# Mutants of a minibinder against a phosphate ABC transporter substrate-binding protein

The target was the phosphate ABC transporter substrate-binding protein from Colwelliaceae.

Target sequence: MNKLKLLLLSSCFTAFSSQAVTVIVHPSNADALDKKAVKKIFLGKTKKFPNGDEAIPIDLKSGQLRGDFLKAVVGKSESQFKAYWSKLVFTGKGQAPRSVDSEAEIVDLISKNPNLIGYVSDGAVNDSVKSVGQF

Starting binder sequence: SRRALERLAEQIHDIEFDDDRQLRRDLRSFARDLRDFFRRWLDIDAARTRRERERLERKVFDLLDDPNGDPNEAMLYALQMMQIARDYLNR

Predicted starting complex, target first:
């Protein structure tokens, strides 16, 4: 194995270590949100940011990033999350988070509406949104 | 029968997801109560609706009787059975 191949492997390892889930809000939102606050919003246990404004969760329809977010932040598998919301919706106790097809759509929606909260991979964050935490 | 359906809705609402063993026990108890509800309080005349309810009921118990079955999936089928009862009473 020559030295060039070893350097390429080192670069791949570094890129792999940056796959954490990043929670994003509109840049005007000054709140500091911890994991518990984000979890409560995505489970419908609270409907407001700490600043008192409405907090509306945006979900992805599918994918590994979604599974990672649900497990790390919400503490639920995809099947647990679906059953949780299906029960709440059936009993009239809430409305499931809106889901979208892509991270780019999450960024676009959140950049335009200060009431939204969502999650993306680190690489999808740009200047139009604010990161409130990696989990 | 509406009061009985309301009691079933309260029962399923109170089922917790935190402990799989407890979830399976509570959902099995609920599924039995829901089966008894259909036998005692609702005469669903349409054969298609009866077949669908029976299909859903089998799926619930099959998942709960399988040690590897997913009780969260069983919950989804149980909610579909509840929807059948709700639709019938609201017709």
């Amino acid at each position: 194995m020559n030295k060039l191949k070893l350097l390429l492997l080192s670069s791949c390892f570094t890129a792999f270590s940056s796959q954490a889930v990043t929670v994003i809000v509109h840049p005007s939102n000054a709140d500091a949100l911890d994991k518990k606050a984000v979890k409560k919003i995505f489970l419908g246990k609270t409907k407001k940011f700490p600043n008192g404004d409405e907090a509306i969760p945006i979900d992805l329809k599918s994918g590994q990033l979604r599974g990672d977010f649900l497990k790390a932040v919400v503490g639920k598998s995809e099947s647990q999350f679906k059953a949780y919301w299906s029960k709440l919706v059936f009993t009239g106790k809430g409305q499931a988070p809106r889901s979208v097809d892509s991270e780019a759509e999450i960024v676009d929606l959140i950049s335009k509406n200060p009431n939204l909260i969502g999650y993306v991979s680190d690489g999808a964050v740009n200047d139009s949104v604010k990161s409130v935490g990696q989990f | 029968s509406r009061r009985a359906l309301e009691r079933l809705a309260e029962q399923i609402h109170d089922i917790e997801f935190d402990d799989d063993r407890q979830l399976r026990r509570d959902l099995r108890s609920f599924a039995r109560d829901l089966r008894d509800f259909f036998r005692r309080w609702l005469d669903i005349d349409a054969a298609r609706t009866r077949r669908e309810r029976e299909r859903l009921e089998r799926k619930v118990f099959d998942l709960l009787d399988d040690p590897n079955g997913d009780p969260n999936e069983a919950m989804l089928y149980a909610l579909q059975m509840m929807q059948i009862a709700r639709d019938y009473l609201n017709r």

All structures and binding outcomes described here were predicted by computation, and none was measured.

1. Mutant M75L had a predicted affinity similar to that of the starting design, which was retained. In helix 4 of the binder, methionine and leucine both rested against target A83, although binder L79 lost its contact with target K87. Either hydrophobic side chain seemed adequate to cover the small alanine.

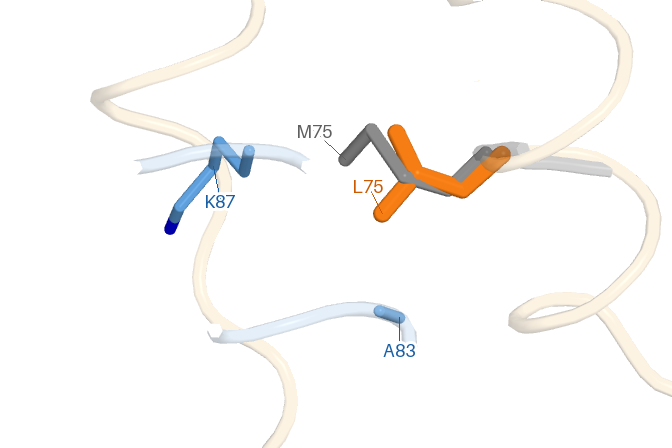
Close-up of M75L with the old side chain in gray, the new one in orange, and target A83 and K87 in blue. Each close-up shows one of several predicted models, with close polar atoms joined by dashes; the description keeps to bonds found in a majority of the models.

2. When it came to I12D with D20N, predicted binding became far worse. Binder I12 in helix 1 had only grazed target K87, as D20 in helix 2 had grazed target Q80, yet the mutant could not be placed reliably on the target. This pair alone could not show which mutation was responsible.

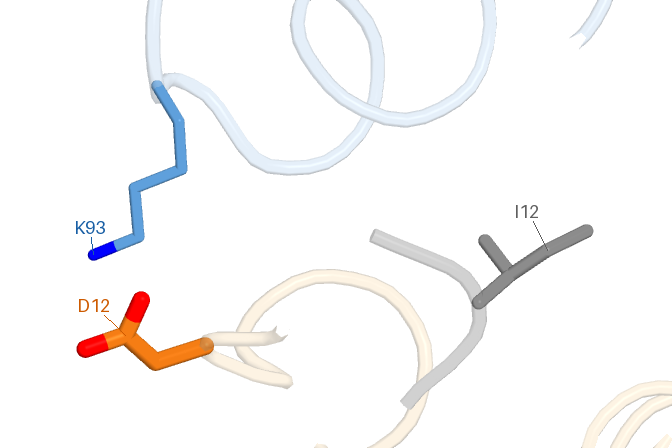
I12D and target K93, with the old binder laid onto the new pose.

3. The I12E mutant was modelled as a far worse binder than the starting design. The light contact between binder I12 and target K87 gave way to an uncertain binding arrangement. An acid might seem a natural partner for lysine, but this position probably needed a hydrophobic side chain.

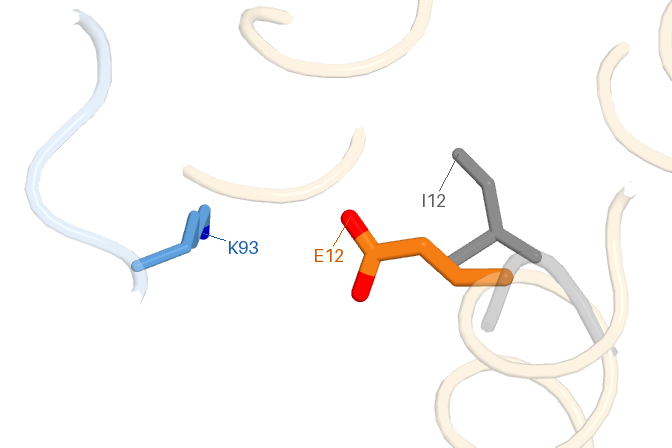
I12E and target K93, with the old binder superimposed on the new pose.

4. With I12L and M75R, the binder was expected to be far poorer than the starting design. No dependable pose replaced the one in which binder I12 brushed target K87 and M75 covered target A83. A charge beside the alanine or a change of shape at position 12 could have been the cause, but the two were not separated.

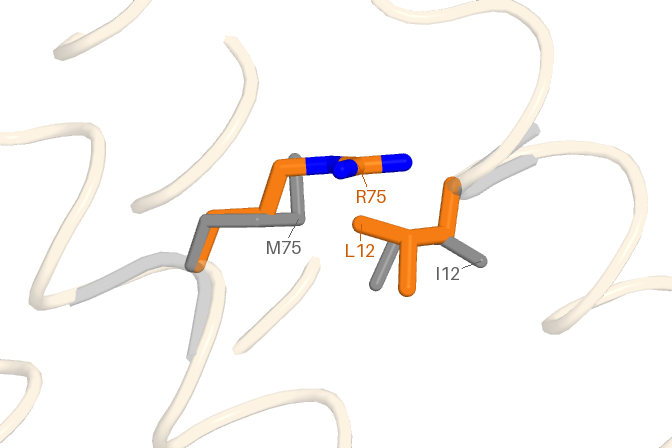
M75R and I12L, with the old binder laid onto the new pose and no target residue close enough to be drawn.

5. Predicted affinity for the L5F mutant went up, making it the best design so far. The leucine in binder helix 1 had made no consistent contact with the target, whereas phenylalanine reached target F90. The larger ring plausibly added nonpolar packing against this aromatic side chain.

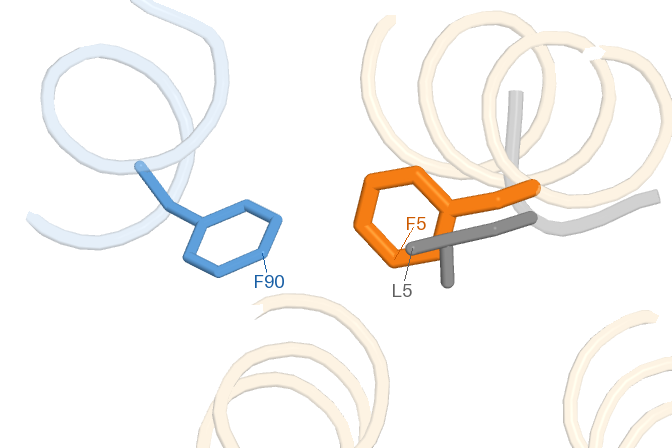
Close-up of L5F with target F90.

6. The mutant combining D14P and D18S had a higher predicted affinity than the best design so far, and both loop mutations were carried forward. Binder P14 lightly touched target K87, where D14 had lacked a regular partner, and S18 grazed target Q80 as well as K76. Binder I12 gained a backbone hydrogen bond to target K87 and packing against K87 and F90, while binder H13 left target K93 and binder M75 left target A83. Proline may have stiffened the loop in a useful shape, but neither mutation could be credited alone.

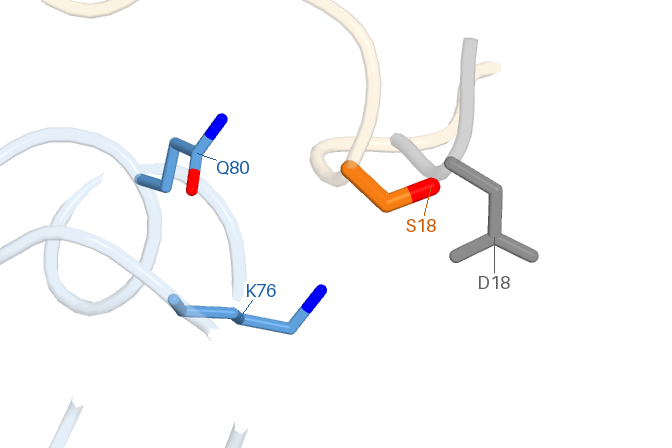
Close-up of D18S with target K76 and Q80.

7. With P14Q and M75I, computed binding got worse. Binder I75 restored contact with target A83, but Q14 lost the proline's light touch on target K87. Binder I12 gave up its backbone hydrogen bond to target K87 and its packing against F90, and binder H13 traded target T91 for K93. A looser loop would fit these changes, although the isoleucine might also have contributed.

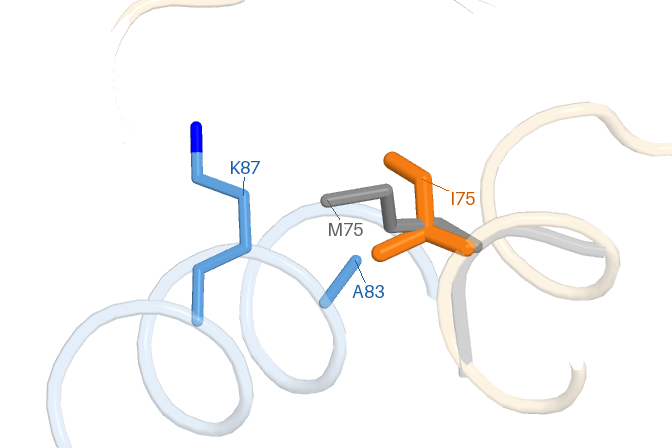
Close-up of M75I with target A83 and K87.

8. The D70L mutant was predicted to be a much worse binder than the best design so far. From a binder loop, D70 had formed a hydrogen bond to target S79. Leucine has no side-chain group to accept a bond from serine, which may explain why the mutant had no well-defined position on the target.

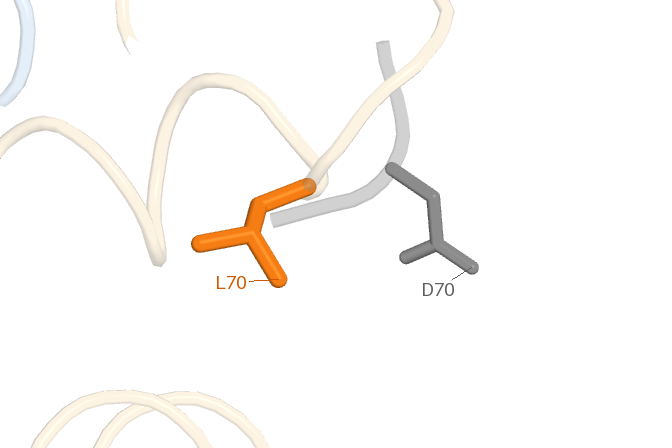
D70L, with the old binder laid onto the new pose and no target residue near enough to be drawn.

9. N72D in the binder made for far poorer expected binding than in the best design so far. The asparagine in helix 4 had lain against target S79, Q80 and A83, and aspartate kept only S79 and Q80. Hydrogen bonds from binder I12, D20 and D70 to target K87, Q80 and S79, respectively, disappeared. Another negative charge near D20 and D70 may have upset this polar cluster.

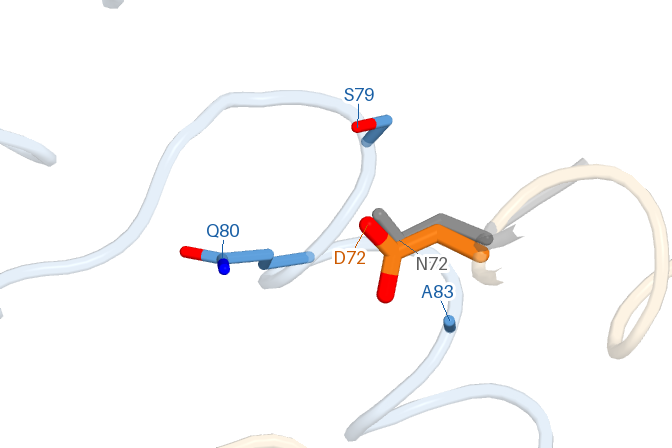
Close-up of N72D with target S79, Q80 and A83.

10. Predicted affinity for the D20E mutant went down. D20 in binder helix 2 had been hydrogen bonded to target Q80, whereas glutamate found no lasting partner on the target, though binder H13 regained target K93. Since the charge was unchanged, the extra length probably put the carboxylate out of position.

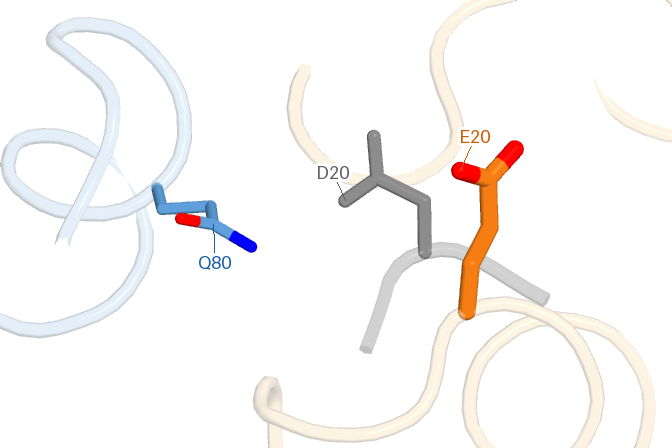
Close-up of D20E with target Q80.

11. Mutant H13A had a lower computed affinity than the best design so far. This residue in binder helix 1 kept its backbone hydrogen bond to target K87 but no longer reached target T91. Binder I12 also lost its packing against target K87 and F90, while binder M75 returned to target A83. The histidine ring apparently helped to seat this part of the helix.

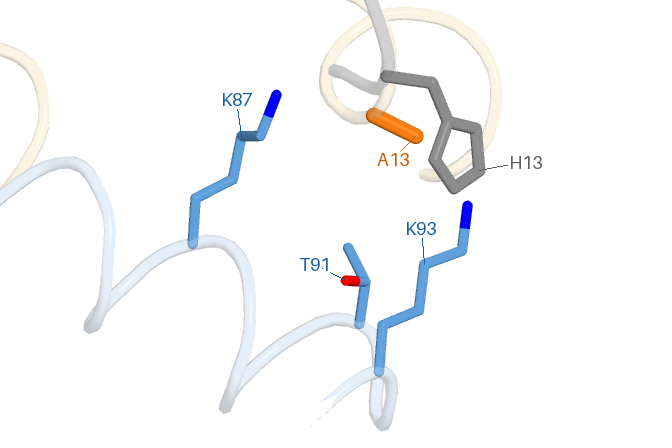
Close-up of H13A with target K87, T91 and K93.

12. In the case of N72E, modelled binding became far worse. Glutamate preserved the contacts with target S79, Q80 and A83, but binder I12 and D20 lost their hydrogen bonds to target K87 and Q80, and binder H13 shifted from target T91 to K93. Acids of both lengths had now fared badly here, suggesting a need for the neutral amide, which can also donate a hydrogen bond.

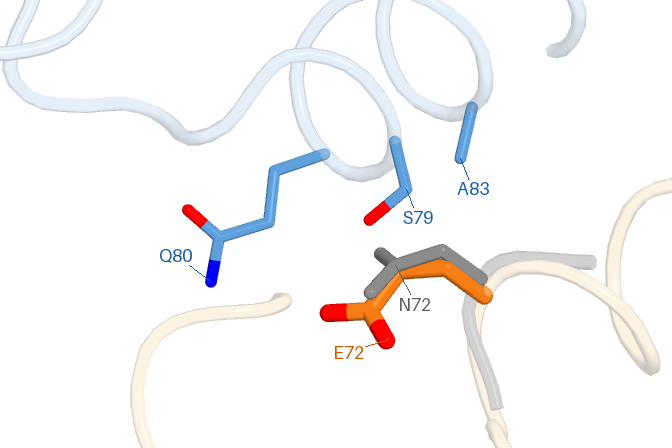
Close-up of N72E with target S79, Q80 and A83.

13. The single I12D mutant was predicted to bind far worse than the best design so far. By this stage, binder I12 leaned on target K87 and F90 and bonded to K87 through its backbone. With aspartate, the complex could not be modelled with confidence. This mutation was thus damaging even without D20N, probably because a short, charged group could not replace the nonpolar packing.

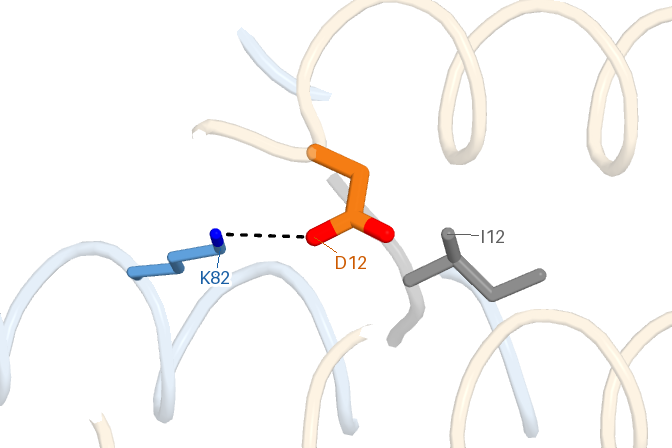
I12D and target K82, with the old binder laid onto the new pose.

14. With R86E, the binder was expected to be far poorer than the best design so far. R86 in binder helix 4 had lain against target F90 and formed a hydrogen bond to its backbone, whereas the mutant had no reliable pose. Glutamate is shorter and cannot donate a bond to a backbone carbonyl, so it probably filled neither role.

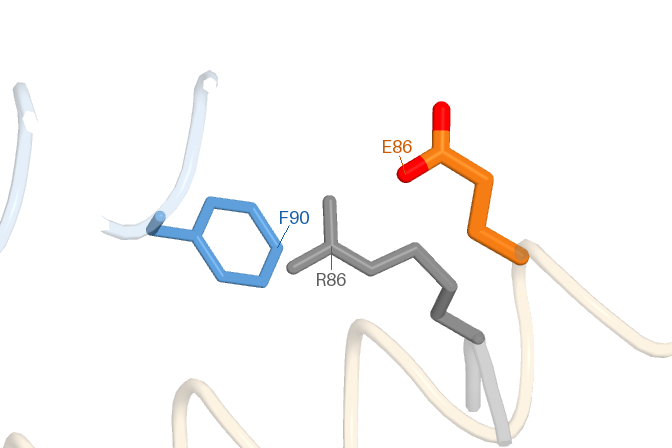
Close-up of R86E with target F90.

15. Predicted affinity for the L76F mutant stayed about the same, and leucine was retained. In binder helix 4, phenylalanine kept the contact with target K82 but not with A83. Binder E73 gained a salt bridge to target K82 and contact with S79, and binder M75 met target A83. Against this, binder D20 lost its hydrogen bond to target Q80 and binder N72 left target A83, so gains and losses may have cancelled.

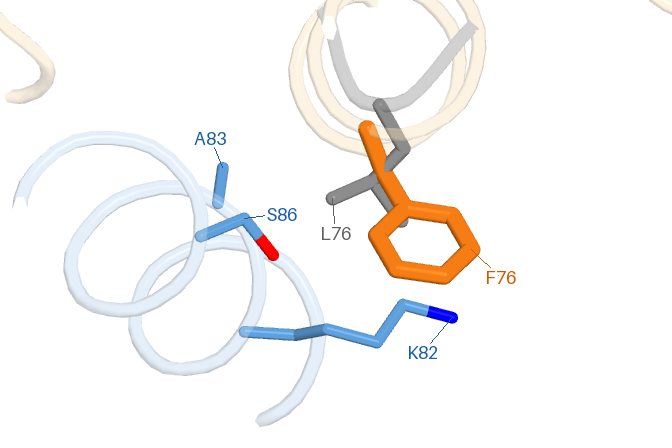
Close-up of L76F with target K82, A83 and S86.

16. Mutant R86S had a far lower predicted affinity than the best design so far. The binder's new serine kept neither the packing nor the hydrogen bond with target F90. Since a neutral replacement also fared badly, the effect of R86E probably reflected the loss of arginine's reach and bonding, and not just the added negative charge.

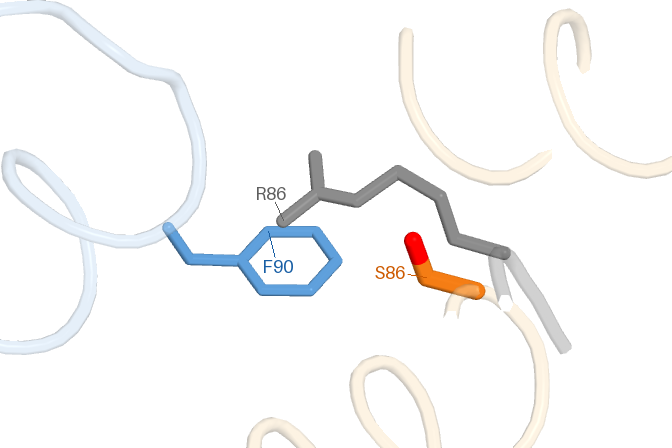
Close-up of R86S with target F90.

17. When it came to F17I, predicted binding got better, and the mutation was carried forward. In the binder loop, F17 had packed against target A83, Y84 and K87, with a backbone hydrogen bond to Q80. Isoleucine packed against target Q80, A83 and Y84, and its backbone bonded to target K76. Binder M75 regained target A83, while binder I12 lost target F90. The smaller, branched side chain may have let the loop settle more favorably.

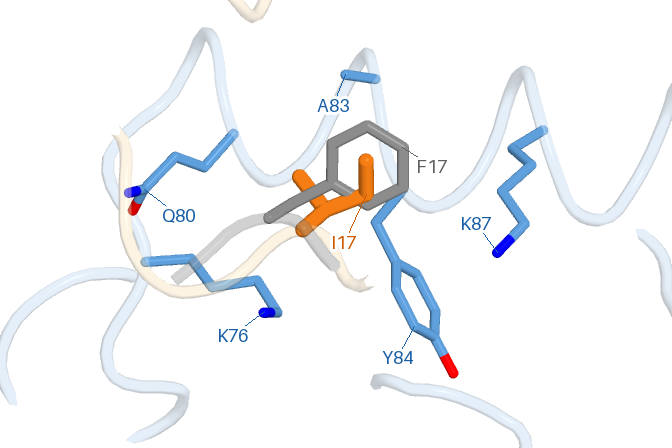
Close-up of F17I with target K76, Q80, A83, Y84 and K87.

18. M82E in the binder gave far poorer expected binding than the best design so far. Both side chains touched target F90 from helix 4, but in the mutant, binder L76 lost target A83 and binder L79 lost target K87. Holding a carboxylate against a nonpolar ring probably carried a desolvation cost and disturbed packing along the helix.

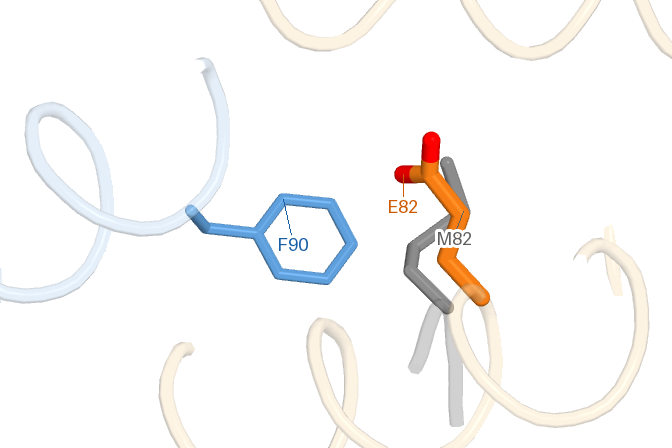
Close-up of M82E with target F90.

The best design overall was mutant 17, which carried L5F, D14P, F17I and D18S. Its predicted binding was far better than that of the starting design, and its interface was modelled with confidence.

Final binder sequence: SRRAFERLAEQIHPIEISDDRQLRRDLRSFARDLRDFFRRWLDIDAARTRRERERLERKVFDLLDDPNGDPNEAMLYALQMMQIARDYLNR

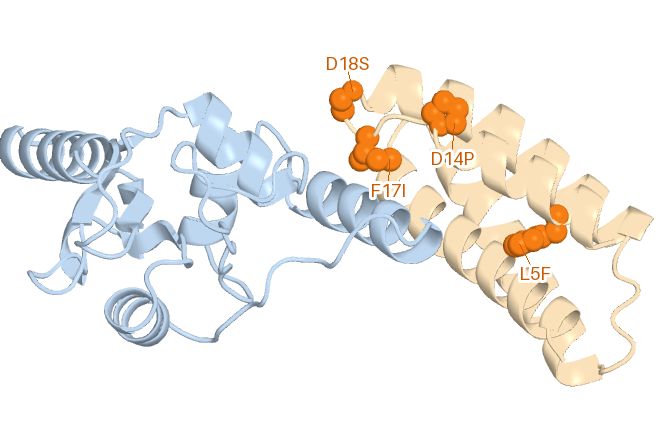
The whole final complex, with the target in pale blue, the binder in pale orange, and the side chains that differ from the start as orange spheres.

The predictions favor nonpolar packing around target F90, supplied by binder L79 and M82 alongside Q83, with an arginine at binder position 86 to reach the F90 backbone. They also favor phenylalanine at binder position 5, although its contact with F90 was not among those of the final interface. Target K87 is held by the backbone of binder residues 12, 13 and 15. Here the preferred side chains are isoleucine at 12 and histidine at 13, with P14 and S18 supported only as a pair.

Near target A83 and Y84, the predictions favor isoleucine over phenylalanine at binder position 17, while binder positions 75 and 76 tolerate some hydrophobic substitution. Target S79 and Q80 are best matched by short polar side chains on the binder: aspartate at 20 and 70, and neutral asparagine at 72.

The changes to avoid in the binder are acids at 12, 72, 82 or 86, small side chains at 13 or 86, a longer acid at 20, and a hydrophobic residue at 70. Although the target site is rich in lysine, the predictions favor close packing and well-placed hydrogen bonds over added negative charge.